# Fifteen Trials at a Tryptophan-Bearing Acidic Site: a Nanobody against a Polyketide Cyclase

The site studied here contains a single tryptophan, the largest and most distinctive side chain in it. Around it lie oily residues (valine, isoleucine, leucine) and a row of acids, most of them on helices. The target is a polyketide cyclase from Neomicrococcus, and the binder is a nanobody of 114 residues. The structures and the rankings alike are computer predictions, and only experiments could confirm them.

Target sequence: MADVWEVISTPELLPEWNPAVSKLERQDKSKRRLVPGDRLDFVPQPPIMGSIHSATAPPAVVTEFRLERVFEWRQPQPGGGMTVRWDFEAVAAGTQVTQTVTLTGLGAKVFAETNGKPFAANFERNARMIPGLEDQARAYRQ

Starting binder sequence: QVQLVESGGGLVQAEGSLRLSCLVSGDTSGILLLGWYRQAPGKQREFVARITSKGFTDYADSVRGRFTISKDNSKKTLYLQMGSLQPEDTAVYYCRLLKFRSYWGQGTQVTVSS

Backbone model:
């Protein structure tokens, strides 16, 4: 539980195990523990309008953070956004993690094909790189 | 496999400084985190500082501003620069490495006299 939680709940590590992400970093470098409302800099890989998106888009925001239970964050997009949620449960074989990626708003279908689906797919492919993680079915909603 | 060897502990007067080193040997591919923990007598091991593979750092509130974690990839060495030491910093300090699992060193004693 603790090692899996530490890897997934440290946003700066996301690019190490999810190649669909170039950056997810705390804006306030002095904070160890995230709380809802904290801001994150998100840059997807490959970027559709990555440099323009990063320069003009509002920052991602932590929406839920409960130690060893939930880490959720959201990147706003026009009329909606992308929400990424990880739920953690201790099981006999280790830690079960469920990733839910929810896309809403205008243009959500296009963003889903270029960024959302690759983000979700890379969790399954790279899950074995995370200590003690059981593979999880990804959930993908519009 | 990975091995971690701490050094640089010792006795130092309050307000003094000390630099701990942790030499990493073995297969260093896939390291996610390196860090320092400490354990005072009769207490649980507690987090001190960590550094990610990309160099992002985190500190316990009790040491923030006084301690600095750093690494030298060419020397495979993790450092902890400790300043403004207080008697409450007295503990055995452990190096930690996270990749597929946590690896721990055997620890180095730091004693801060008043």
């Amino acid at each position: 539980m603790a090692d899996v939680w530490e890897v997934i709940s440290t946003p700066e590590l996301l690019p190490e195990w999810n190649p669909a992400v170039s950056k997810l970093e705390r804006q306030d470098k002095s904070k160890r523990r995230l709380v809802p409302g904290d801001r994150l800099d998100f840059v997807p890989q490959p970027p559709i309008m990555g440099s323009i998106h990063s320069a003009t888009a509002p920052p991602a925001v932590v929406t839920e953070f409960r130690l060893e239970r939930v880490f959720e964050w959201r990147q706003p997009q026009p009329g909606g956004g992308m929400t990424v949620r990880w739920d953690f449960e201790a099981v006999a074989a280790g830690t079960q993690v469920t990733q839910t990626v929810t896309l809403t708003g205008l243009g959500a279908k296009v963003f889903a094909e270029t960024n959302g689906k690759p983000f979700a797919a890379n969790f399954e492919r790279n899950a074995r790189m995370i200590p003690g993680l059981e593979d999880q079915a990804r959930a993908y909603r519009q | 496999q990975v091995q971690l060897v701490e050094s640089g502990g010792g006795l130092v007067q309050a307000e003094g400084s000390l630099r701990l080193s942790c030499l990493v040997s073995g297969d260093t591919s896939g390291i996610l985190l390196l860090g320092w923990y400490r354990q005072a007598p009769g207490k649980q091991r507690e987090f001190v500082a960590r550094i990610t593979s990309k160099g992002f750092t985190d500190y316990a509130d009790s040491v923030r501003g006084r301690f600095t974690i750093s690494k030298d990839n060419s020397k495979k060495t993790l450092y902890l620069q400790m300043g403004s030491l207080q008697p409450e910093d007295t503990a055995v300090y452990y190096c930690r490495l996270l990749k597929f699992r946590s690896y721990w060193g055997q620890g180095t004693q730091v004693t801060v006299s008043s």

Numbering runs sequentially along each chain, so the binder's numbers are not those of an antibody scheme. The tryptophan is W17 of the target. Near it are the target's acids D3, E6, E12 and E16 and its oily residues V4, V7, I8 and L13. A basic patch, R26, K29 and R32, lies on the target as well.

In the starting model, the binder's first loop (CDR1) placed L32 and L33 against target L13. In its second loop (CDR2), S53 hydrogen-bonded to E16, F56 lay against E12, E25 and K29, and D58 formed a salt bridge with R26. In its third loop (CDR3), R96 formed salt bridges with D3 and E6, and S102 hydrogen-bonded to D3. Each trial below was compared with the parent sequence, meaning the best design so far.

## Trial 1: F56R + R101F

If you make F56R + R101F in this binder, predicted binding to the target goes down. The parent sequence stayed the starting design. F56, in CDR2, had rested against target E12, E25 and K29, while R101, in CDR3, had only grazed D3 and P131. The model of the double mutant was too uncertain to supply new contacts. One plausible inference is that an arginine at 56, though attractive to the two acids, was also brought near the like charge of K29.

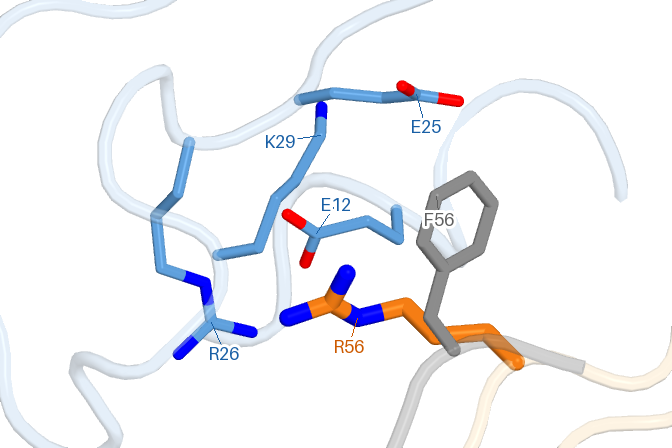
Close-up of F56R, with the old side chain in gray, the new one in orange and target residues E12, E25, R26 and K29 in blue. These views use one predicted model apiece and draw its polar contacts as dashes; the description keeps to bonds found in a majority of the models.

## Trial 2: L33S + S102L

Mutant L33S + S102L; predicted target binding was strongly diminished, and the parent sequence was kept. L33, in CDR1, had made oily contact with L13 and also touched E6. S102, in CDR3, had hydrogen-bonded to D3. No reliable placement of the mutant emerged. The pair swapped oily for polar at one position and polar for oily at the other, which probably suited neither L13 nor the acid D3. The trial could not say which substitution cost more.

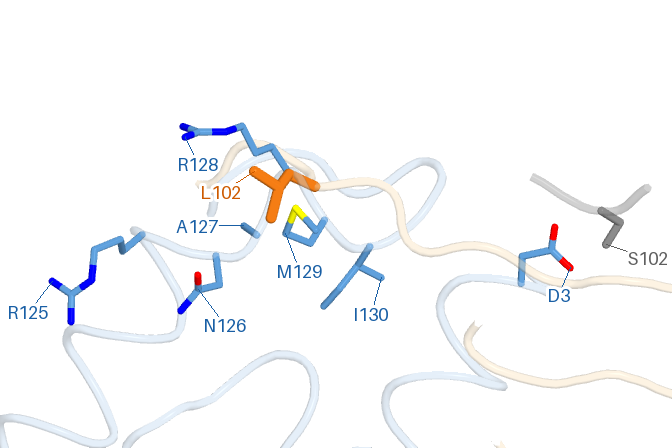
Close-up of S102L, laid onto the earlier design's pose, with target residues D3 and R125 to I130.

## Trial 3: S53G + F56N

Summary line: S53G + F56N and predicted binding to the target. Direction: upward, by a plain margin. Both substitutions, neighbors in CDR2, were carried into the parent sequence.

S53 had hydrogen-bonded to E16 through its side chain; G53 has none, and its backbone took over a hydrogen bond to the same acid. N56 kept contact with E12 and gained a hydrogen bond to E25, giving up F56's contact with K29. Nearby, R50 exchanged its salt bridge with E6 for one with E12 and lost a hydrogen bond to T10, while K54 came to rest on P15 and formed a backbone hydrogen bond to E16. A small polar side chain at 56 probably suited the charged surroundings, but the two substitutions were not tested apart.

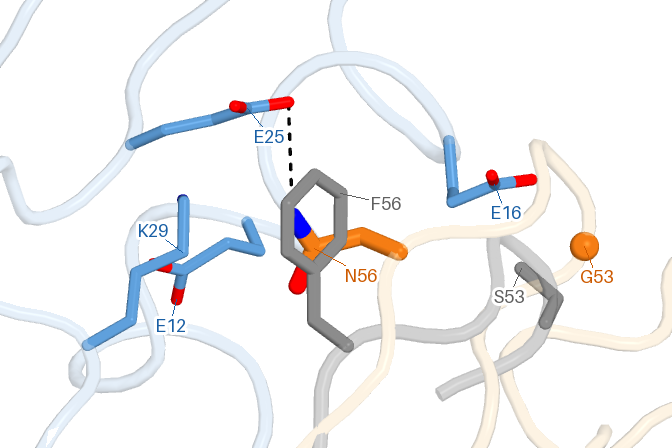
Close-up of S53G and F56N, with target residues E12, E16, E25 and K29.

## Trial 4: G53N + N56Y + L98H

With G53N + N56Y + L98H, the predicted hold of the binder on the target loosens greatly. None of the three was kept. In the parent sequence, G53 offered its backbone to E16, N56 touched E12 and hydrogen-bonded to E25, and L98, in CDR3, lightly brushed E6, V7 and P131. The mutant's model gave no dependable contacts. A side chain on residue 53 may have crowded the close approach to E16, but with three substitutions at once the blame cannot be assigned.

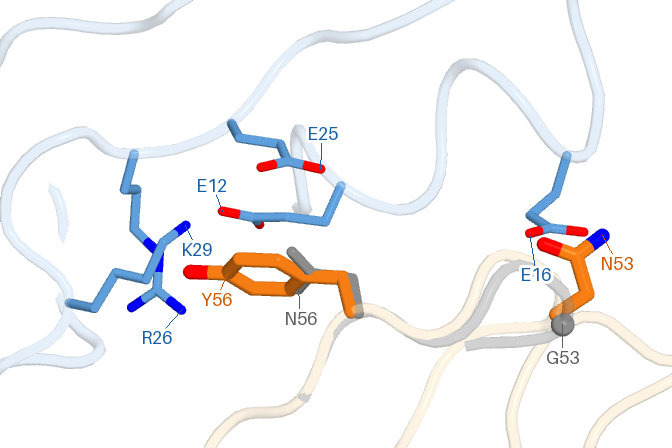
Close-up of G53N and N56Y, laid onto the earlier design's pose, with target residues E12, E16, E25, R26 and K29.

## Trial 5: L32F + T52N

If you make L32F + T52N in this binder, predicted binding to the target goes down by a large margin. The parent sequence was unchanged. L32, in CDR1, had lain against V7, and T52, in CDR2, against L13. Neither new side chain could be placed with any certainty. The phenylalanine ring is bulkier than leucine and may have been too large for its spot, though the loss of threonine's methyl group beside L13 could equally have mattered.

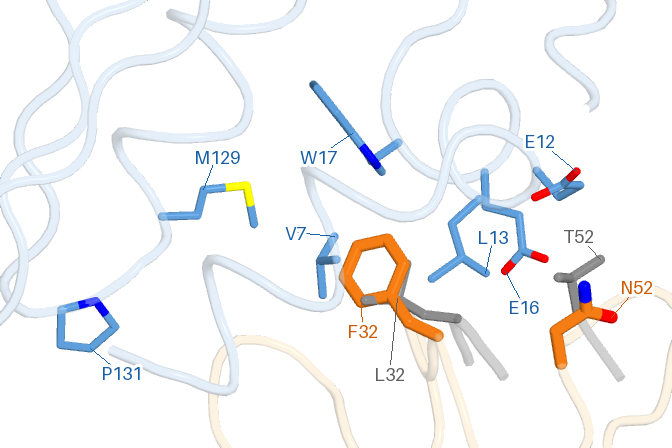
Close-up of L32F and T52N, with target residues V7, E12, L13, E16, W17, M129 and P131.

## Trial 6: L33Y + S102K

Mutant L33Y + S102K; predicted target binding was severely diminished, so L33 and S102 stayed. In the parent sequence L33 contacted L13, and S102 just reached D3. The mutant's binding mode was left unresolved. Tyrosine is larger than leucine and carries a polar hydroxyl, which probably made it a poor partner for L13. Lysine at 102 is harder to explain, since its positive charge should have been welcome near D3.

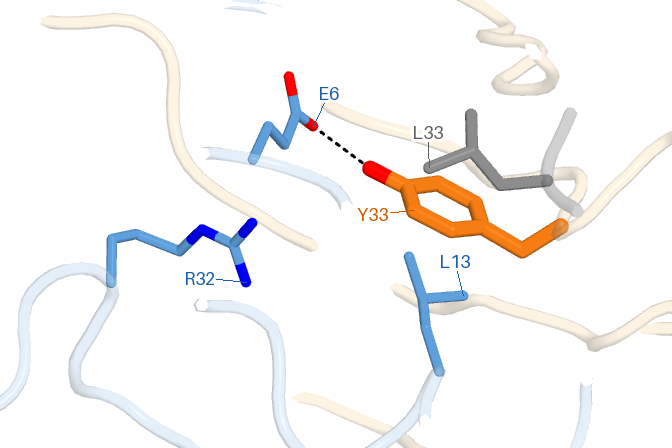
Close-up of L33Y, with target residues E6, L13 and R32.

## Trial 7: D58F + R96K

Summary line: D58F + R96K and predicted binding to the target. Direction: downward, and far so. The parent sequence was retained. D58, in CDR2, had formed salt bridges with both R26 and R32. R96, in CDR3, had done the same with D3 and E6. The double mutant had no trustworthy interface to read. D58F removed a negative charge that faced two arginines, whereas R96K kept its positive charge, so the first looks the likelier cause. That remains an inference, because the two were tried together.

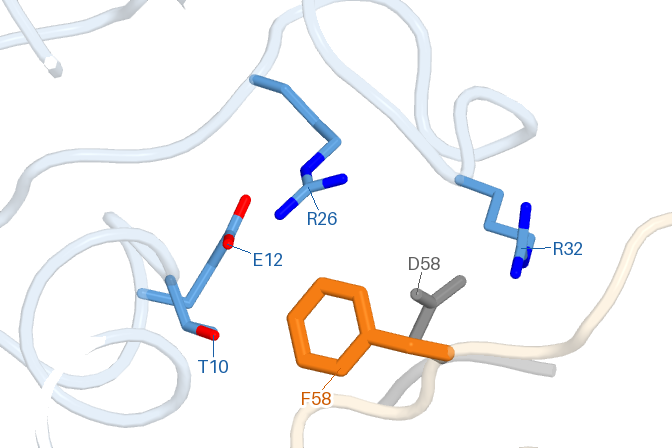
Close-up of D58F, with target residues T10, E12, R26 and R32.

## Trial 8: R96K + L98Q

With R96K + L98Q, the predicted hold of the binder on the target loosens, this time by a plain rather than a large margin. Neither substitution was kept. Here the contacts could be read. K96 held its salt bridge with E6 but lost the one with D3, and Q98 lay against V7. Elsewhere, T52 gained a hydrogen bond to E16 and F100 reached V7 and W17, but D58 lost its salt bridge with R26. The likely lesson is that lysine kept the charge at 96 while engaging fewer acids than arginine had.

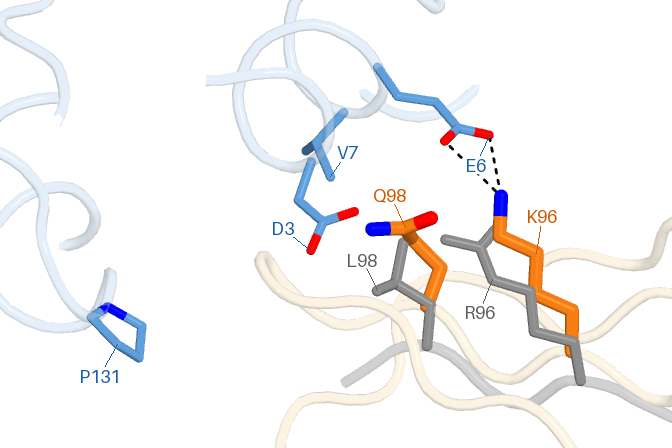
Close-up of R96K and L98Q, with target residues D3, E6, V7 and P131.

## Trial 9: N56R + Y59H

If you make N56R + Y59H in this binder, predicted binding to the target goes down, again plainly. The parent sequence kept N56 and Y59. R56 did form a salt bridge with E25 and touched E12, but it also sat close to the like charge of K29. H59 had no lasting contact, where Y59 had only skimmed R32. T52, K54 and S102 each gained a hydrogen bond, while R50 lost its salt bridge with E12 and F47 its contact with R32. Repulsion from K29 may have offset the new attraction, an inference that also fits the other arginine tried at 56.

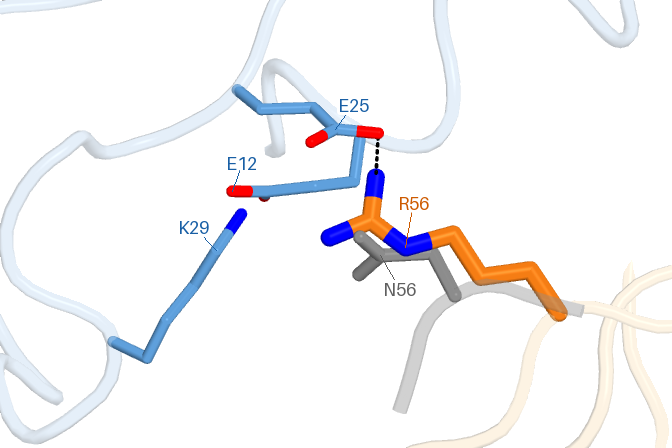
Close-up of N56R, with target residues E12, E25 and K29.

## Trial 10: T52K + F100Y

Mutant T52K + F100Y; predicted target binding was heavily diminished, and both substitutions were dropped. T52 had rested on L13, and F100, in CDR3, had made only slight contact with P131. The mutant's contacts could not be determined. A long, charged lysine was probably a poor match for oily L13, even with acids nearby. The part played by F100Y is unknown.

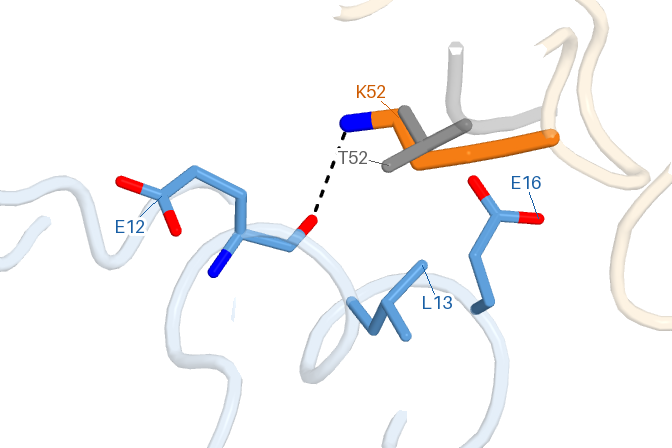
Close-up of T52K, with target residues E12, L13 and E16.

## Trial 11: L32I + F100W

Summary line: L32I + F100W and predicted binding to the target. Direction: upward, plainly. Both substitutions entered the parent sequence.

The binder shifted on the target. I32 now met V7, L13, E16 and W17, where L32 had met V7 alone. W100, replacing a phenylalanine with little to hold, lay against V4, V7, I8, W17 and I130. L98 gained contacts with E6 and V7, and T52 a hydrogen bond to E16. In exchange, F47 left R32 and R50 lost its salt bridge with E12, though R50 also moved away from the like charge of R26. The large aromatic surface of tryptophan probably suited this oily patch, but the gain belongs to the pair as tested.

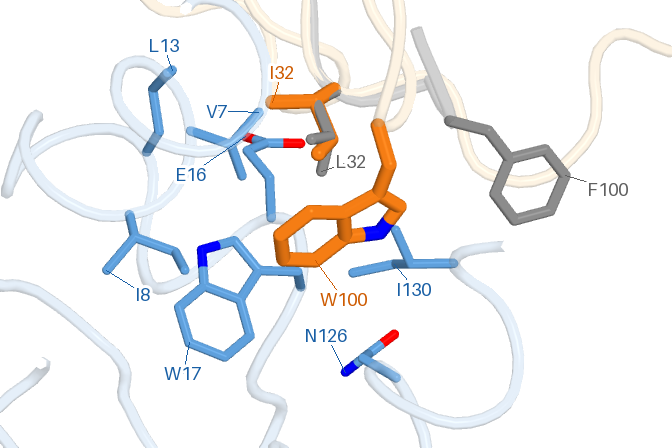
Close-up of L32I and F100W, with the old binder laid onto the new pose and target residues V7, I8, L13, E16, W17, N126 and I130.

## Trial 12: I32A + L98F

With I32A + L98F, the predicted hold of the binder on the target loosens by a wide margin. The parent sequence kept I32 and L98. I32 had touched V7, L13, E16 and W17, and L98 had touched D3, E6 and V7. The mutant's arrangement was too doubtful to interpret. Alanine is probably too small to cover what isoleucine covered, while phenylalanine may have been too big for its place. The trial does not separate the two.

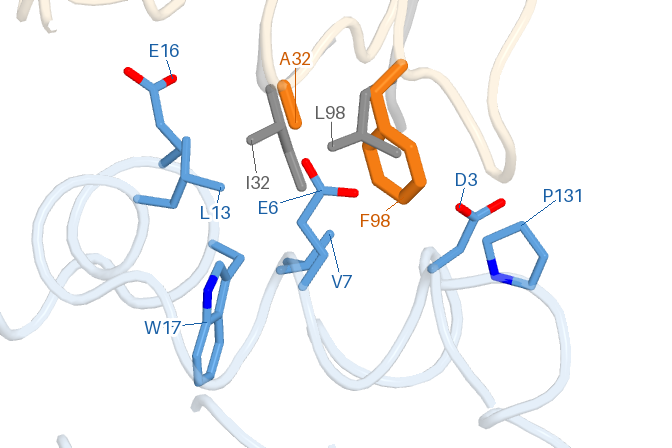
Close-up of I32A and L98F, with target residues D3, E6, V7, L13, E16, W17 and P131.

## Trial 13: L33G + L98A

If you make L33G + L98A in this binder, predicted binding to the target goes down sharply. Both leucines were retained. L33 had covered L13, and L98 had covered V7 alongside D3 and E6. Nothing firm could be read from the mutant's model. Both substitutions cut away oily side chain, so lost hydrophobic contact is the natural inference, with the shares undecided.

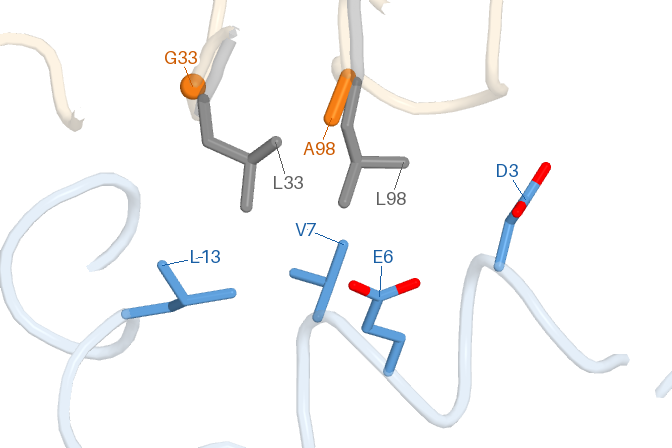
Close-up of L33G and L98A, laid onto the earlier design's pose, with target residues D3, E6, V7 and L13.

## Trial 14: I31V + L33M + Y59K

Mutant I31V + L33M + Y59K; predicted target binding was enhanced by a plain margin, and all three substitutions joined the parent sequence. The contacts hardly changed. V31, in CDR1, still made only passing contact with E16, as I31 had. M33 still covered L13. K59, in CDR2, had no lasting partner, where Y59 had only skimmed R32. M33 evidently kept an oily side chain where one was needed, but the contacts do not account for the gain.

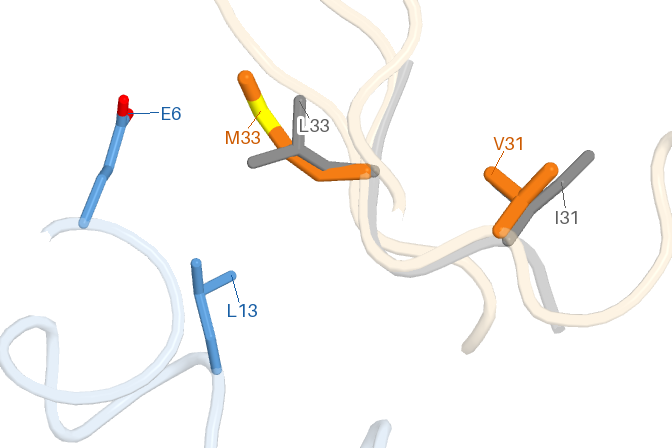
Close-up of I31V and L33M, with target residues E6 and L13.

## Trial 15: K54I + R96M

Summary line: K54I + R96M and predicted binding to the target. Direction: downward, by a large margin. The parent sequence kept K54 and R96. The side chain of K54 had hydrogen-bonded to the backbone of P15, and its own backbone to E16, which it also touched. R96 had held its salt bridges with D3 and E6. The mutant settled into no dependable arrangement. Each substitution removed a positive charge from beside target acids, which probably hurt, though the two losses cannot be weighed separately.

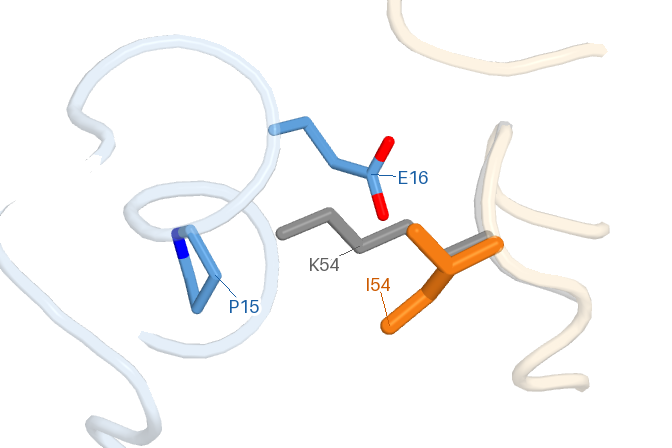
Close-up of K54I, laid onto the earlier design's pose, with target residues P15 and E16.

## The final design

The best design was the one reached in trial 14. It carried I31V, L32I, L33M, S53G, F56N, Y59K and F100W, and it was predicted to bind far better than the starting design. Its modelled interface deserves moderate confidence. In it, W100 also reached N126 and L133.

Final binder sequence: QVQLVESGGGLVQAEGSLRLSCLVSGDTSGVIMLGWYRQAPGKQREFVARITGKGNTDKADSVRGRFTISKDNSKKTLYLQMGSLQPEDTAVYYCRLLKWRSYWGQGTQVTVSS

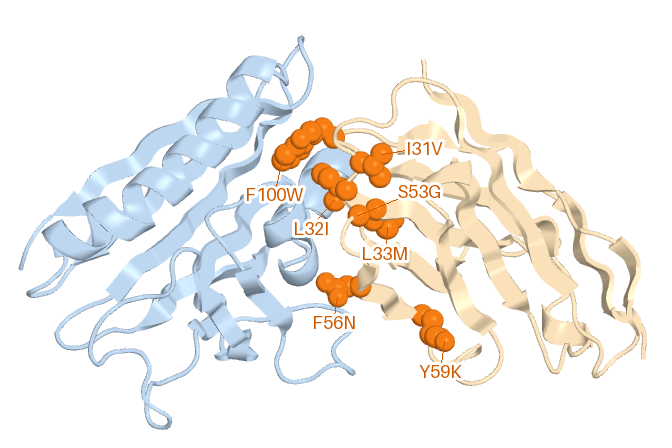
The whole final complex, with the target in pale blue, the binder in pale orange and the side chains that differ from the start as orange spheres.

## What this target wants from a binder

The predictions favor an oily center. At 100, tryptophan spread over V4, V7, I8, W17 and I130, and it arrived together with isoleucine at 32. Position 32 seems to want a mid-sized oily side chain, since phenylalanine and alanine both appeared in losing combinations. Position 33, over L13, accepted leucine or methionine, while serine, tyrosine and glycine all came with large predicted losses. Leucine at 98 was never improved upon: histidine, glutamine, phenylalanine and alanine all fell short, always in company.

Around that center, the predictions favor charges that oppose the target's own. Arginine at 96 faced D3 and E6; lysine and methionine there both accompanied losses. Lysine at 54 served P15 and E16, and aspartate at 58 answered R26 and R32, though each was replaced only once, alongside another substitution.

The remaining contacts call for small or polar residues: glycine at 53, whose backbone met E16; asparagine at 56; threonine at 52; and serine at 102 beside D3. Arginine at 56 is best avoided, having lost in two different pairs with K29 close by.

Most of these substitutions were tried in groups, so the advice is firmest where several replacements at one position point the same way, and it remains advice about predictions until binding is measured.